Q: The target is a TonB C-terminal domain-containing protein from Cytophagales, possibly just one domain of it, and the binder is a 90-residue minibinder.

Target sequence: MKKTALLLGIGLLACTAPALAQKTKVKVKTDGPAPETTEAPTEAAPAAPARPKAIPVAEYYEGGQDALMAFIAQELKYPIMARRNRIQGQCIVSFTLNTDGTMSGIKLVKNIGGGCGEEALRVVRLLKFKKPDYAILTSLPVTFKLPSPGQAAATE

Starting binder: SIMRRATAHTEQTLEWLGEIEDEAETSAFLGQQSAYARTINEIAGVLHNPGAPGARERLERLVAREERMFQELRASAAAIRERQRRRNNQ

In silico complex, binder last:
């Protein structure tokens, strides 16, 4: 953060409150319409978007993060046992992208069962990345989501 | 070494991440852990070219940031673990 001068990045500036003072209590300024409150719960109760969006290896994937996530979604096959038992959630796979473009240290950090972890690992191993200048550590979420029970009647 | 310590810290943060049961808490912690991983990656980048101008000063700032972020992750993990324990006891 370089602007303390700005006085500290943080954020913003706030020499004294002229600018917006948003660097710390910006939430206060937003007691207008929707964005209230995530202070009590862990995060915004409203439809807050996914927090982790900057996946470190995404800049080394052709097409960026959108293409990376699309590839995973396309290749992912919902395991039969997970579907049968209605297992949903997010597996998390950690790995290092090496300077030669290979991945090492591939580890299933979070498993949700039903074969989802093994499927997440399979799809991660299909990924192809450009070569970085130095090794890049990343944690990659792989989401398993079932259609809602009334998806065929989604026009309710 | 710095990278050895960072590796041990990283492994610890991944272990904490894997222990979280709640989906919203997992997502929030993953965001923090990803930011921490970016700091580790910046350290690796500085060590890749240590002769660059300002490299030593930048490394010092990144190491301090790593320490702060690790302690924040530790506190977050502890809070999450306590909430899980309470939910599981009901």
């Amino acid at each position: 953060m370089k602007k303390t001068a700005l006085l500290l990045g943080i954020g913003l500036l706030a020499c004294t409150a002229p600018a917006l003072a948003q660097k710390t209590k910006v939430k206060v300024k937003t007691d207008g319409p929707a964005p209230e409150t995530t202070e009590a719960p862990t995060e915004a109760a409203p439809a807050a978007p996914a927090r982790p969006k900057a996946i470190p290896v995404a800049e080394y994937y052709e097409g960026g993060q959108d293409a990376l996530m699309a590839f995973i979604a396309q290749e992912l096959k919902y395991p039969i046992m997970a579907r049968r038992n209605r297992i949903q959630g997010q597996c998390i796979v950690s790995f290092t992208l090496n300077t030669d473009g290979t991945m090492s240290g591939i580890k299933l950090v979070k498993n949700i069962g039903g074969g989802c972890g093994e499927e997440a690992l399979r799809v991660v191993r299909l990924l192809k990345f450009k070569k970085p200048d130095y090794a890049i550590l990343t944690s990659l979420p792989v989401t398993f989501k079932l259609p809602s029970p009334g998806q065929a009647a989604a026009t309710e | 070494s710095i990278m050895r310590r960072a590796t041990a810290h990283t492994e610890q943060t991944l272990e904490w991440l894997g222990e979280i049961e709640d989906e919203a808490e997992t997502s929030a912690f993953l965001g923090q852990q990803s930011a921490y991983a970016r700091t580790i990656n910046e350290i690796a980048g500085v060590l890749h070219n240590p002769g660059a101008p300002g490299a030593r000063e930048r490394l010092e700032r990144l190491v301090a940031r790593e320490e702060r972020m690790f302690q924040e992750l530790r506190a977050s993990a502890a809070a999450i673990r306590e909430r899980q324990r309470r939910r599981n006891n009901q």

Where do they meet?

A: The site combines target strand residues, including I92, S94, V109, K110 and I136 to P141, with loops around K53 to P56 and D133 to A135. The binder's first helix lays L14 and L17 against V109 and its neighbours, while the second runs from the target's I92 to its Y134. All structures and binding changes here come from computer predictions, not measurements.

Q: The first step is R38->H/S76->D. What happens?

A: The pair is predicted to improve binding. In the binder's second helix, H38 keeps arginine's hydrogen bond to the backbone of target A54 and also rests against P56. D76, in the third helix, has no lasting target contact. The compact ring may suit this loop, though neither substitution is tested alone. Both enter the parent sequence, the best design so far.

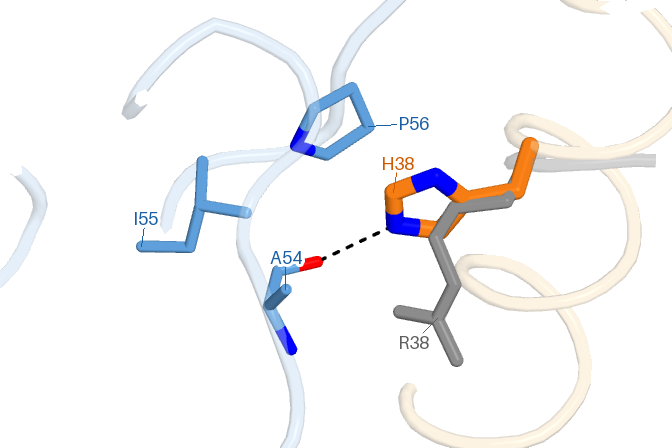
R38->H beside target A54, I55 and P56, with the old side chain gray, the new one orange and target residues blue. Throughout, dashed lines are the polar contacts of just the one model drawn; the text follows the consensus of the predictions, so the two can differ.

Q: What about L17->I in the first helix?

A: It is predicted to bind more weakly. Leucine reaches both I92 and V109 on the target, whereas isoleucine keeps only I92. Branching closer to the backbone probably makes it a poorer shape for spanning the two. L17 stays.

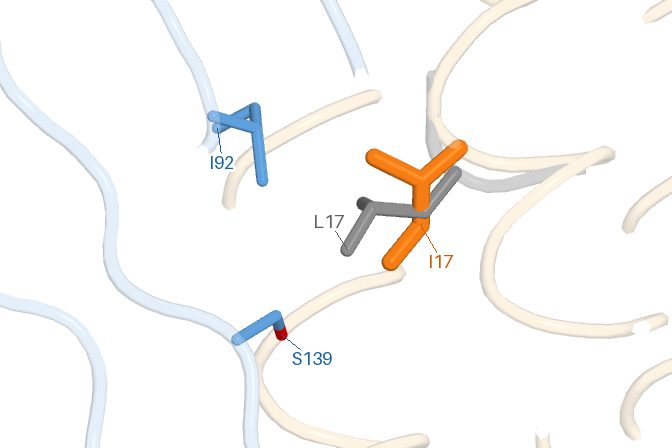
L17->I near target I92 and S139, with the old binder overlaid on the new pose.

Q: And L30->F in the second helix?

A: This comes out ahead in the prediction. Phenylalanine retains leucine's contacts with target I92 and P141 and adds S139, although binder Q33 loses its hydrogen bond to that serine. The broader ring plausibly covers this largely nonpolar patch better. F30 joins the parent sequence.

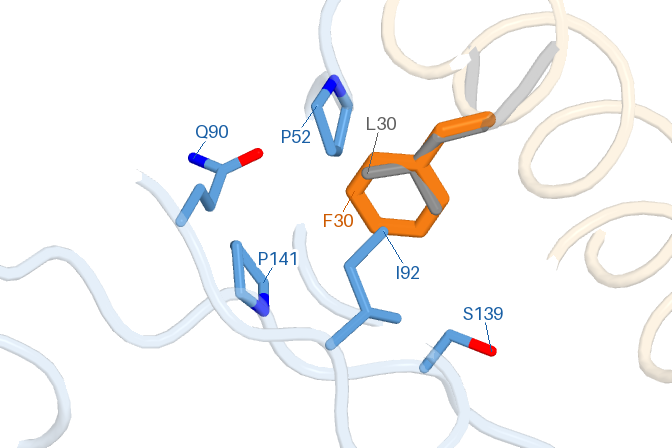
L30->F among target P52, Q90, I92, S139 and P141, with the old binder overlaid on the new pose.

Q: What does R81->A do?

A: Predicted binding is essentially unchanged. This third-helix position has no sustained contact with the target as either residue, so the parent sequence keeps R81.

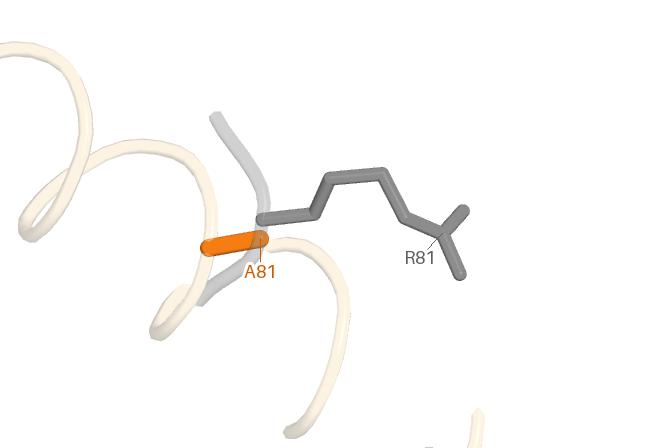
R81->A, with no target residue close enough to draw.

Q: How does N41->S fare?

A: It is strongly disfavored by the calculation. Binder N41, in the second helix, lies against target I136 and L137 and hydrogen-bonds to the L137 backbone. Serine loses all of this, making a backbone hydrogen bond with target Y134 in a different binding pose. It is probably too short to replace the amide as an anchor on the strand. N41 stays.

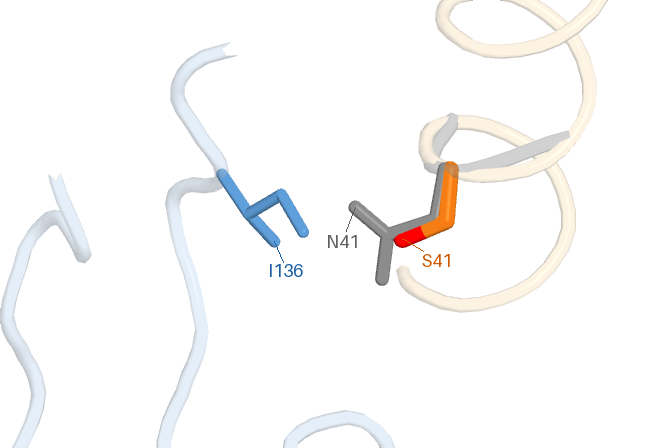
N41->S near target I136, with the old binder overlaid on the new pose.

Q: What happens with F30->W?

A: It comes out about level in the prediction. Tryptophan contacts target I55, I92 and P141 and hydrogen-bonds to S139. Elsewhere, binder Q33, S34 and H38 gain contacts, while T10 loses target L137. A larger ring evidently fits, but the added contacts bring no clear advantage, and F30 remains.

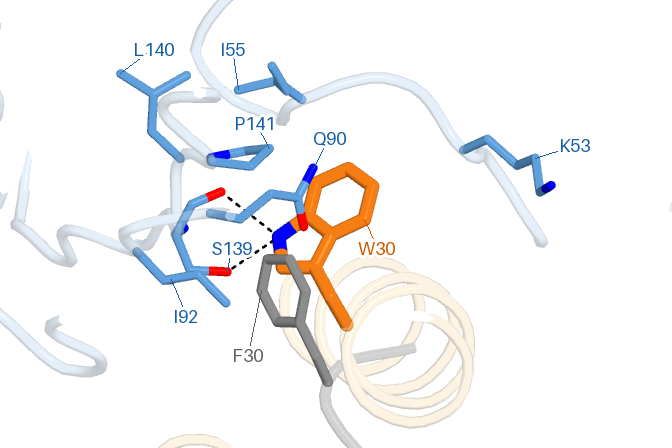
F30->W among target K53, I55, Q90, I92, S139, L140 and P141.

Q: And F30->R/E67->W?

A: The pair is predicted to impair binding severely. R30 touches target S139 and P141 but gives up I92, and binder A44 loses target Y134. Position 67, in the third helix, stays clear of the target. Replacing the ring with a charged chain is the likelier cause, though the pair cannot establish that. Neither is kept.

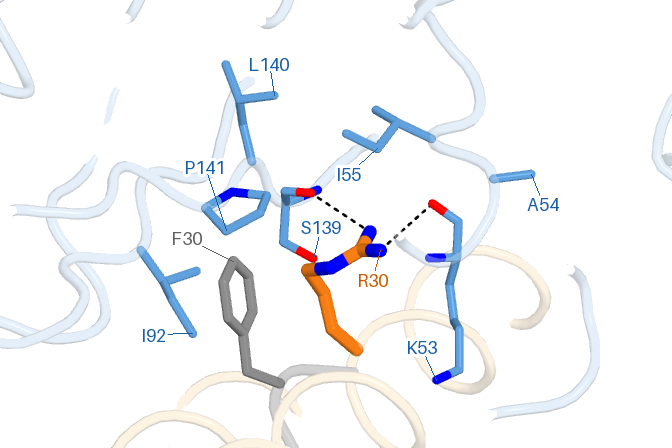
F30->R among target K53, A54, I55, I92, S139, L140 and P141.

Q: What about F30->R/E60->A?

A: This also falls far behind in the prediction. Here R30 reaches target I92 and P141, and binder Q33 regains its bond to S139. Third-helix position 60 has no lasting contact before or after. Two large losses sharing arginine suggest that the patch tolerates its charge poorly, even when I92 is reached. The parent sequence stands.

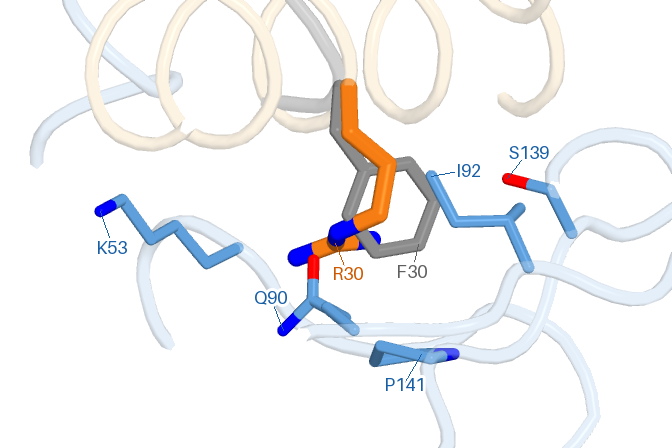
F30->R near target K53, Q90, I92, S139 and P141, with the old binder overlaid on the new pose.

Q: The next step is S34->V/G45->V, both in the second helix.

A: That design is predicted to bind more weakly. Binder S34 only grazes target P52, and G45 only grazes Y134. V34 now meets K53 and I55, and V45 meets Y134, but the binder sits differently. The added contacts do not explain the loss, which cannot be assigned to either valine. Both are dropped.

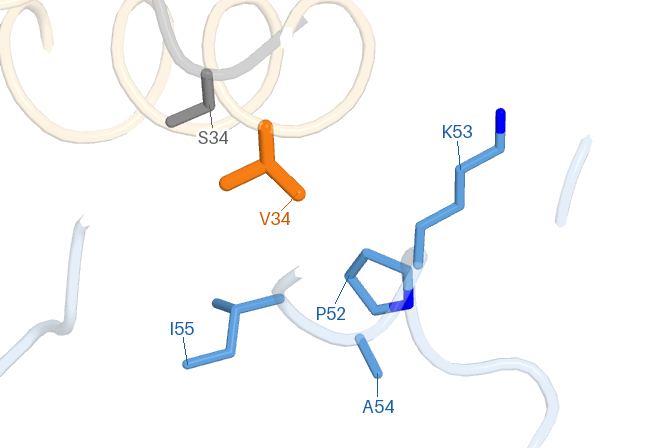
S34->V beside target P52, K53, A54 and I55.

Q: How about F30->L/S34->F?

A: The calculation shows little difference. L30 holds target I92 and P141 but loses S139, while F34 spreads across K53, I55, P56 and P141 in a changed pose. Since leucine alone trails phenylalanine at 30, the new ring may be compensating. The parent sequence is retained.

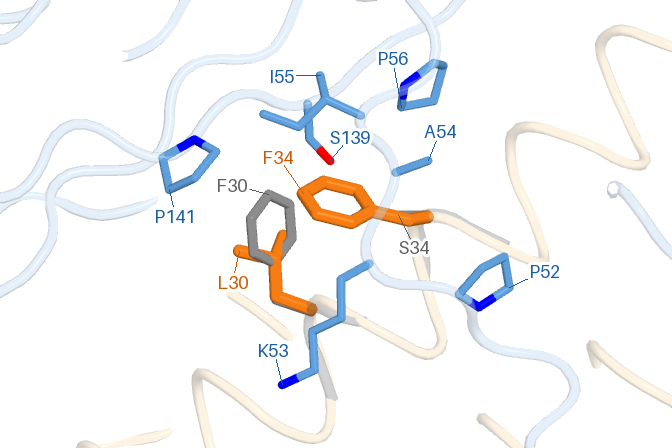
F30->L/S34->F near target P52 to P56, S139 and P141, with the old binder overlaid on the new pose.

Q: What does A28->E do?

A: It leaves predicted binding much the same. Although position 28 belongs to the second helix, neither alanine nor glutamate engages the target consistently. A28 stays.

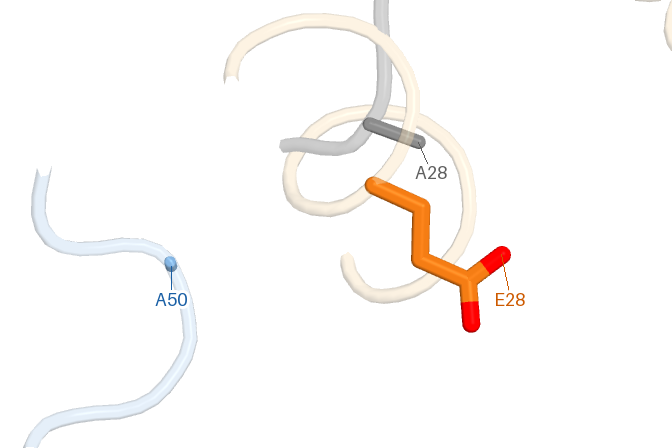
A28->E with target A50 nearby.

Q: And F30->K?

A: It is predicted to bind far more weakly. Lysine touches target I92 and hydrogen-bonds to S139, but loses P141. This single substitution isolates position 30, and supports the inference that a flexible, positively charged chain is a poor replacement for a nonpolar ring here, even with a hydrogen bond. F30 stays.

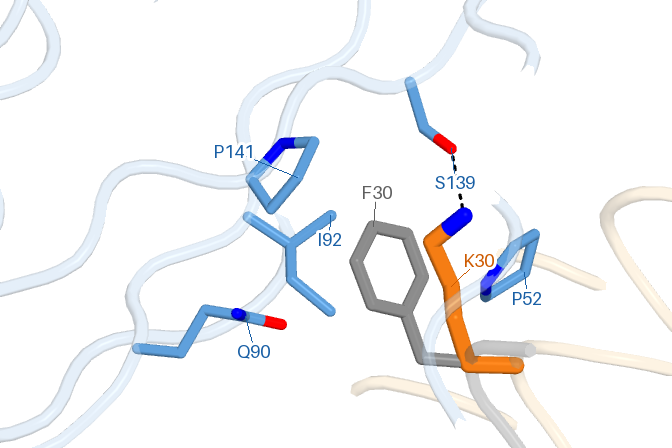
F30->K among target P52, Q90, I92, S139 and P141.

Q: What is the result of G18->R/F30->A?

A: The calculation heavily disfavors it. In the first helix, G18 only brushes target V109 and K110, whereas R18 leans on V109 and makes a backbone hydrogen bond with K110. A30 keeps just a faint contact with I92, and the pose changes. Uncovering that patch probably costs much, but arginine's share is unknown. Neither carries forward.

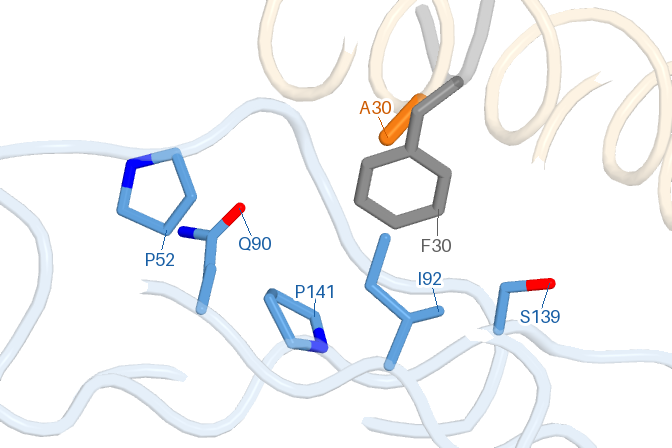
F30->A near target P52, Q90, I92, S139 and P141.

Q: What about E60->R?

A: The prediction hardly moves. This third-helix position stays off the interface with either charge, and the parent sequence keeps E60.

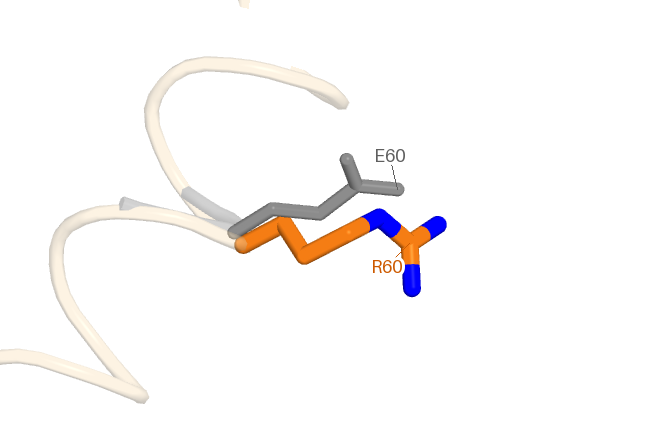
E60->R, with the old binder overlaid on the new pose and no target residue close enough to draw.

Q: How does F30->L/G45->Y turn out?

A: It comes out far behind in the prediction. L30 retains only target P141. Y45 contacts target T16, while binder A44 loses Y134 and H48 loses both D133 and Y134. Bulk at 45 may dislodge this end of the helix from the loop, although the smaller residue at 30 may also contribute. Both are discarded.

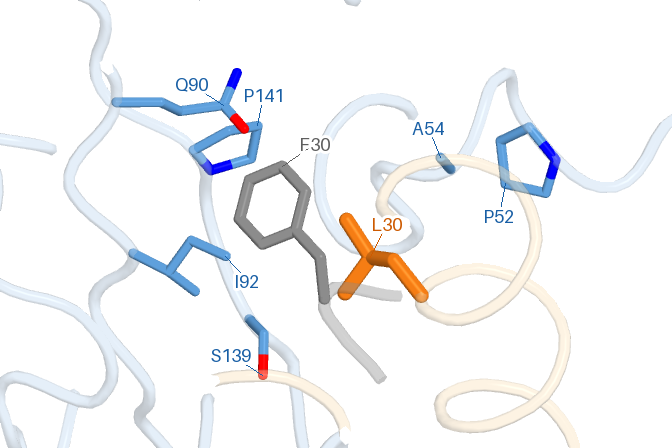
F30->L near target P52, A54, Q90, I92, S139 and P141.

Q: And Q33->I in the second helix?

A: It is predicted to impair binding sharply. Q33 makes only glancing contact with target S139 in the parent sequence, and isoleucine has no stable contact. Binder L14 loses target S94, while H38 gains contacts with A54 and P56. These changes do not readily explain so large a loss, though glutamine's ability to hydrogen-bond to S139 may matter. Q33 stays.

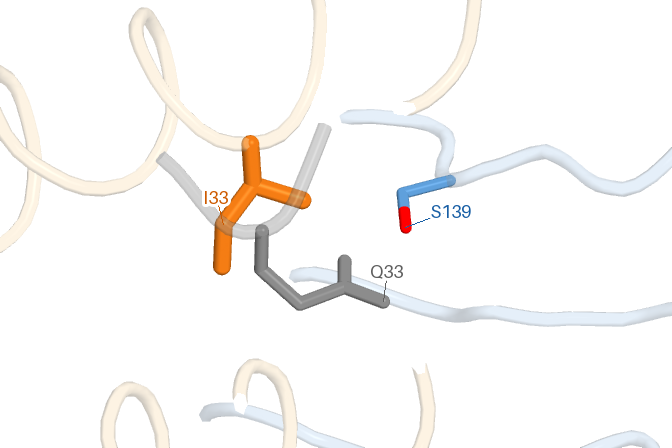
Q33->I beside target S139.

Q: What happens with A6->P/S34->N?

A: The pair is favored by the calculation. Where serine only grazes target P52, N34 hydrogen-bonds to the backbone of K53 and A54 and rests against I55, in a different pose. An amide is well suited to exposed loop backbone. Position 6, in the first helix, has no lasting target contact, but proline could alter the helix, so the credit cannot be divided. Both are kept.

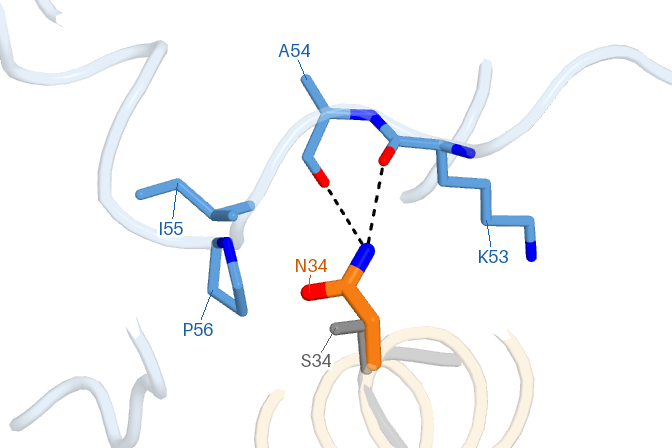
S34->N beside target K53, A54, I55 and P56, with the old binder overlaid on the new pose.

Q: Which design is best overall?

A: The one just formed, carrying A6->P/L30->F/S34->N/R38->H/S76->D. It is predicted to bind much more tightly than the starting binder, and its modelled interface is a confident one.

Final binder: SIMRRPTAHTEQTLEWLGEIEDEAETSAFFGQQNAYAHTINEIAGVLHNPGAPGARERLERLVAREERMFQELRADAAAIRERQRRRNNQ

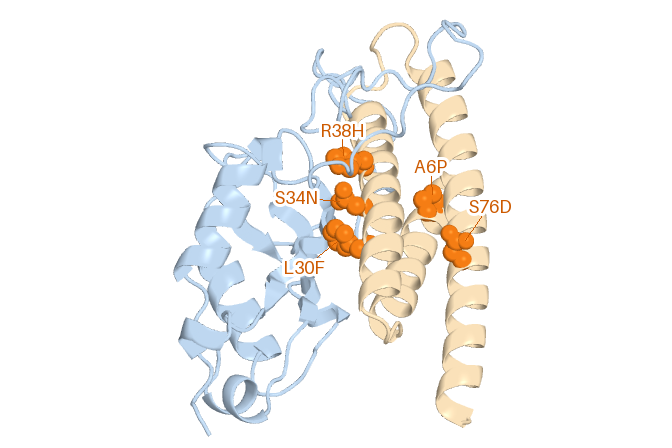
The final complex, with the target pale blue, the binder pale orange and side chains that differ from the start as orange spheres.

Q: So what does this target want from a binder?

A: The predictions favor nonpolar cover over its strands, combined with hydrogen bonds to its backbone. Binder position 30 does best with an aromatic ring over target I55, I92 and P141, with phenylalanine and tryptophan about equal. Leucine at 17 spans I92 and V109, and asparagine at 41 bonds to the L137 backbone. N34 and H38 engage the target's K53 to P56 loop, though each arrives with a second substitution. Glutamine at 33 is worth preserving despite its sparse contacts.

Binder L14 against S94 and V109, I20 and T26 at K110, and A44 and H48 at the Y134 loop complete the modelled interface, but are never varied.

The calculations argue against lysine at 30, isoleucine at 17 or 33, and serine at 41. On evidence from paired substitutions, they also discourage arginine or alanine at 30 and anything bulky at 45. Single changes away from the interface, at 28, 60 and 81, make little predicted difference, and extra contacts alone do not guarantee a better prediction.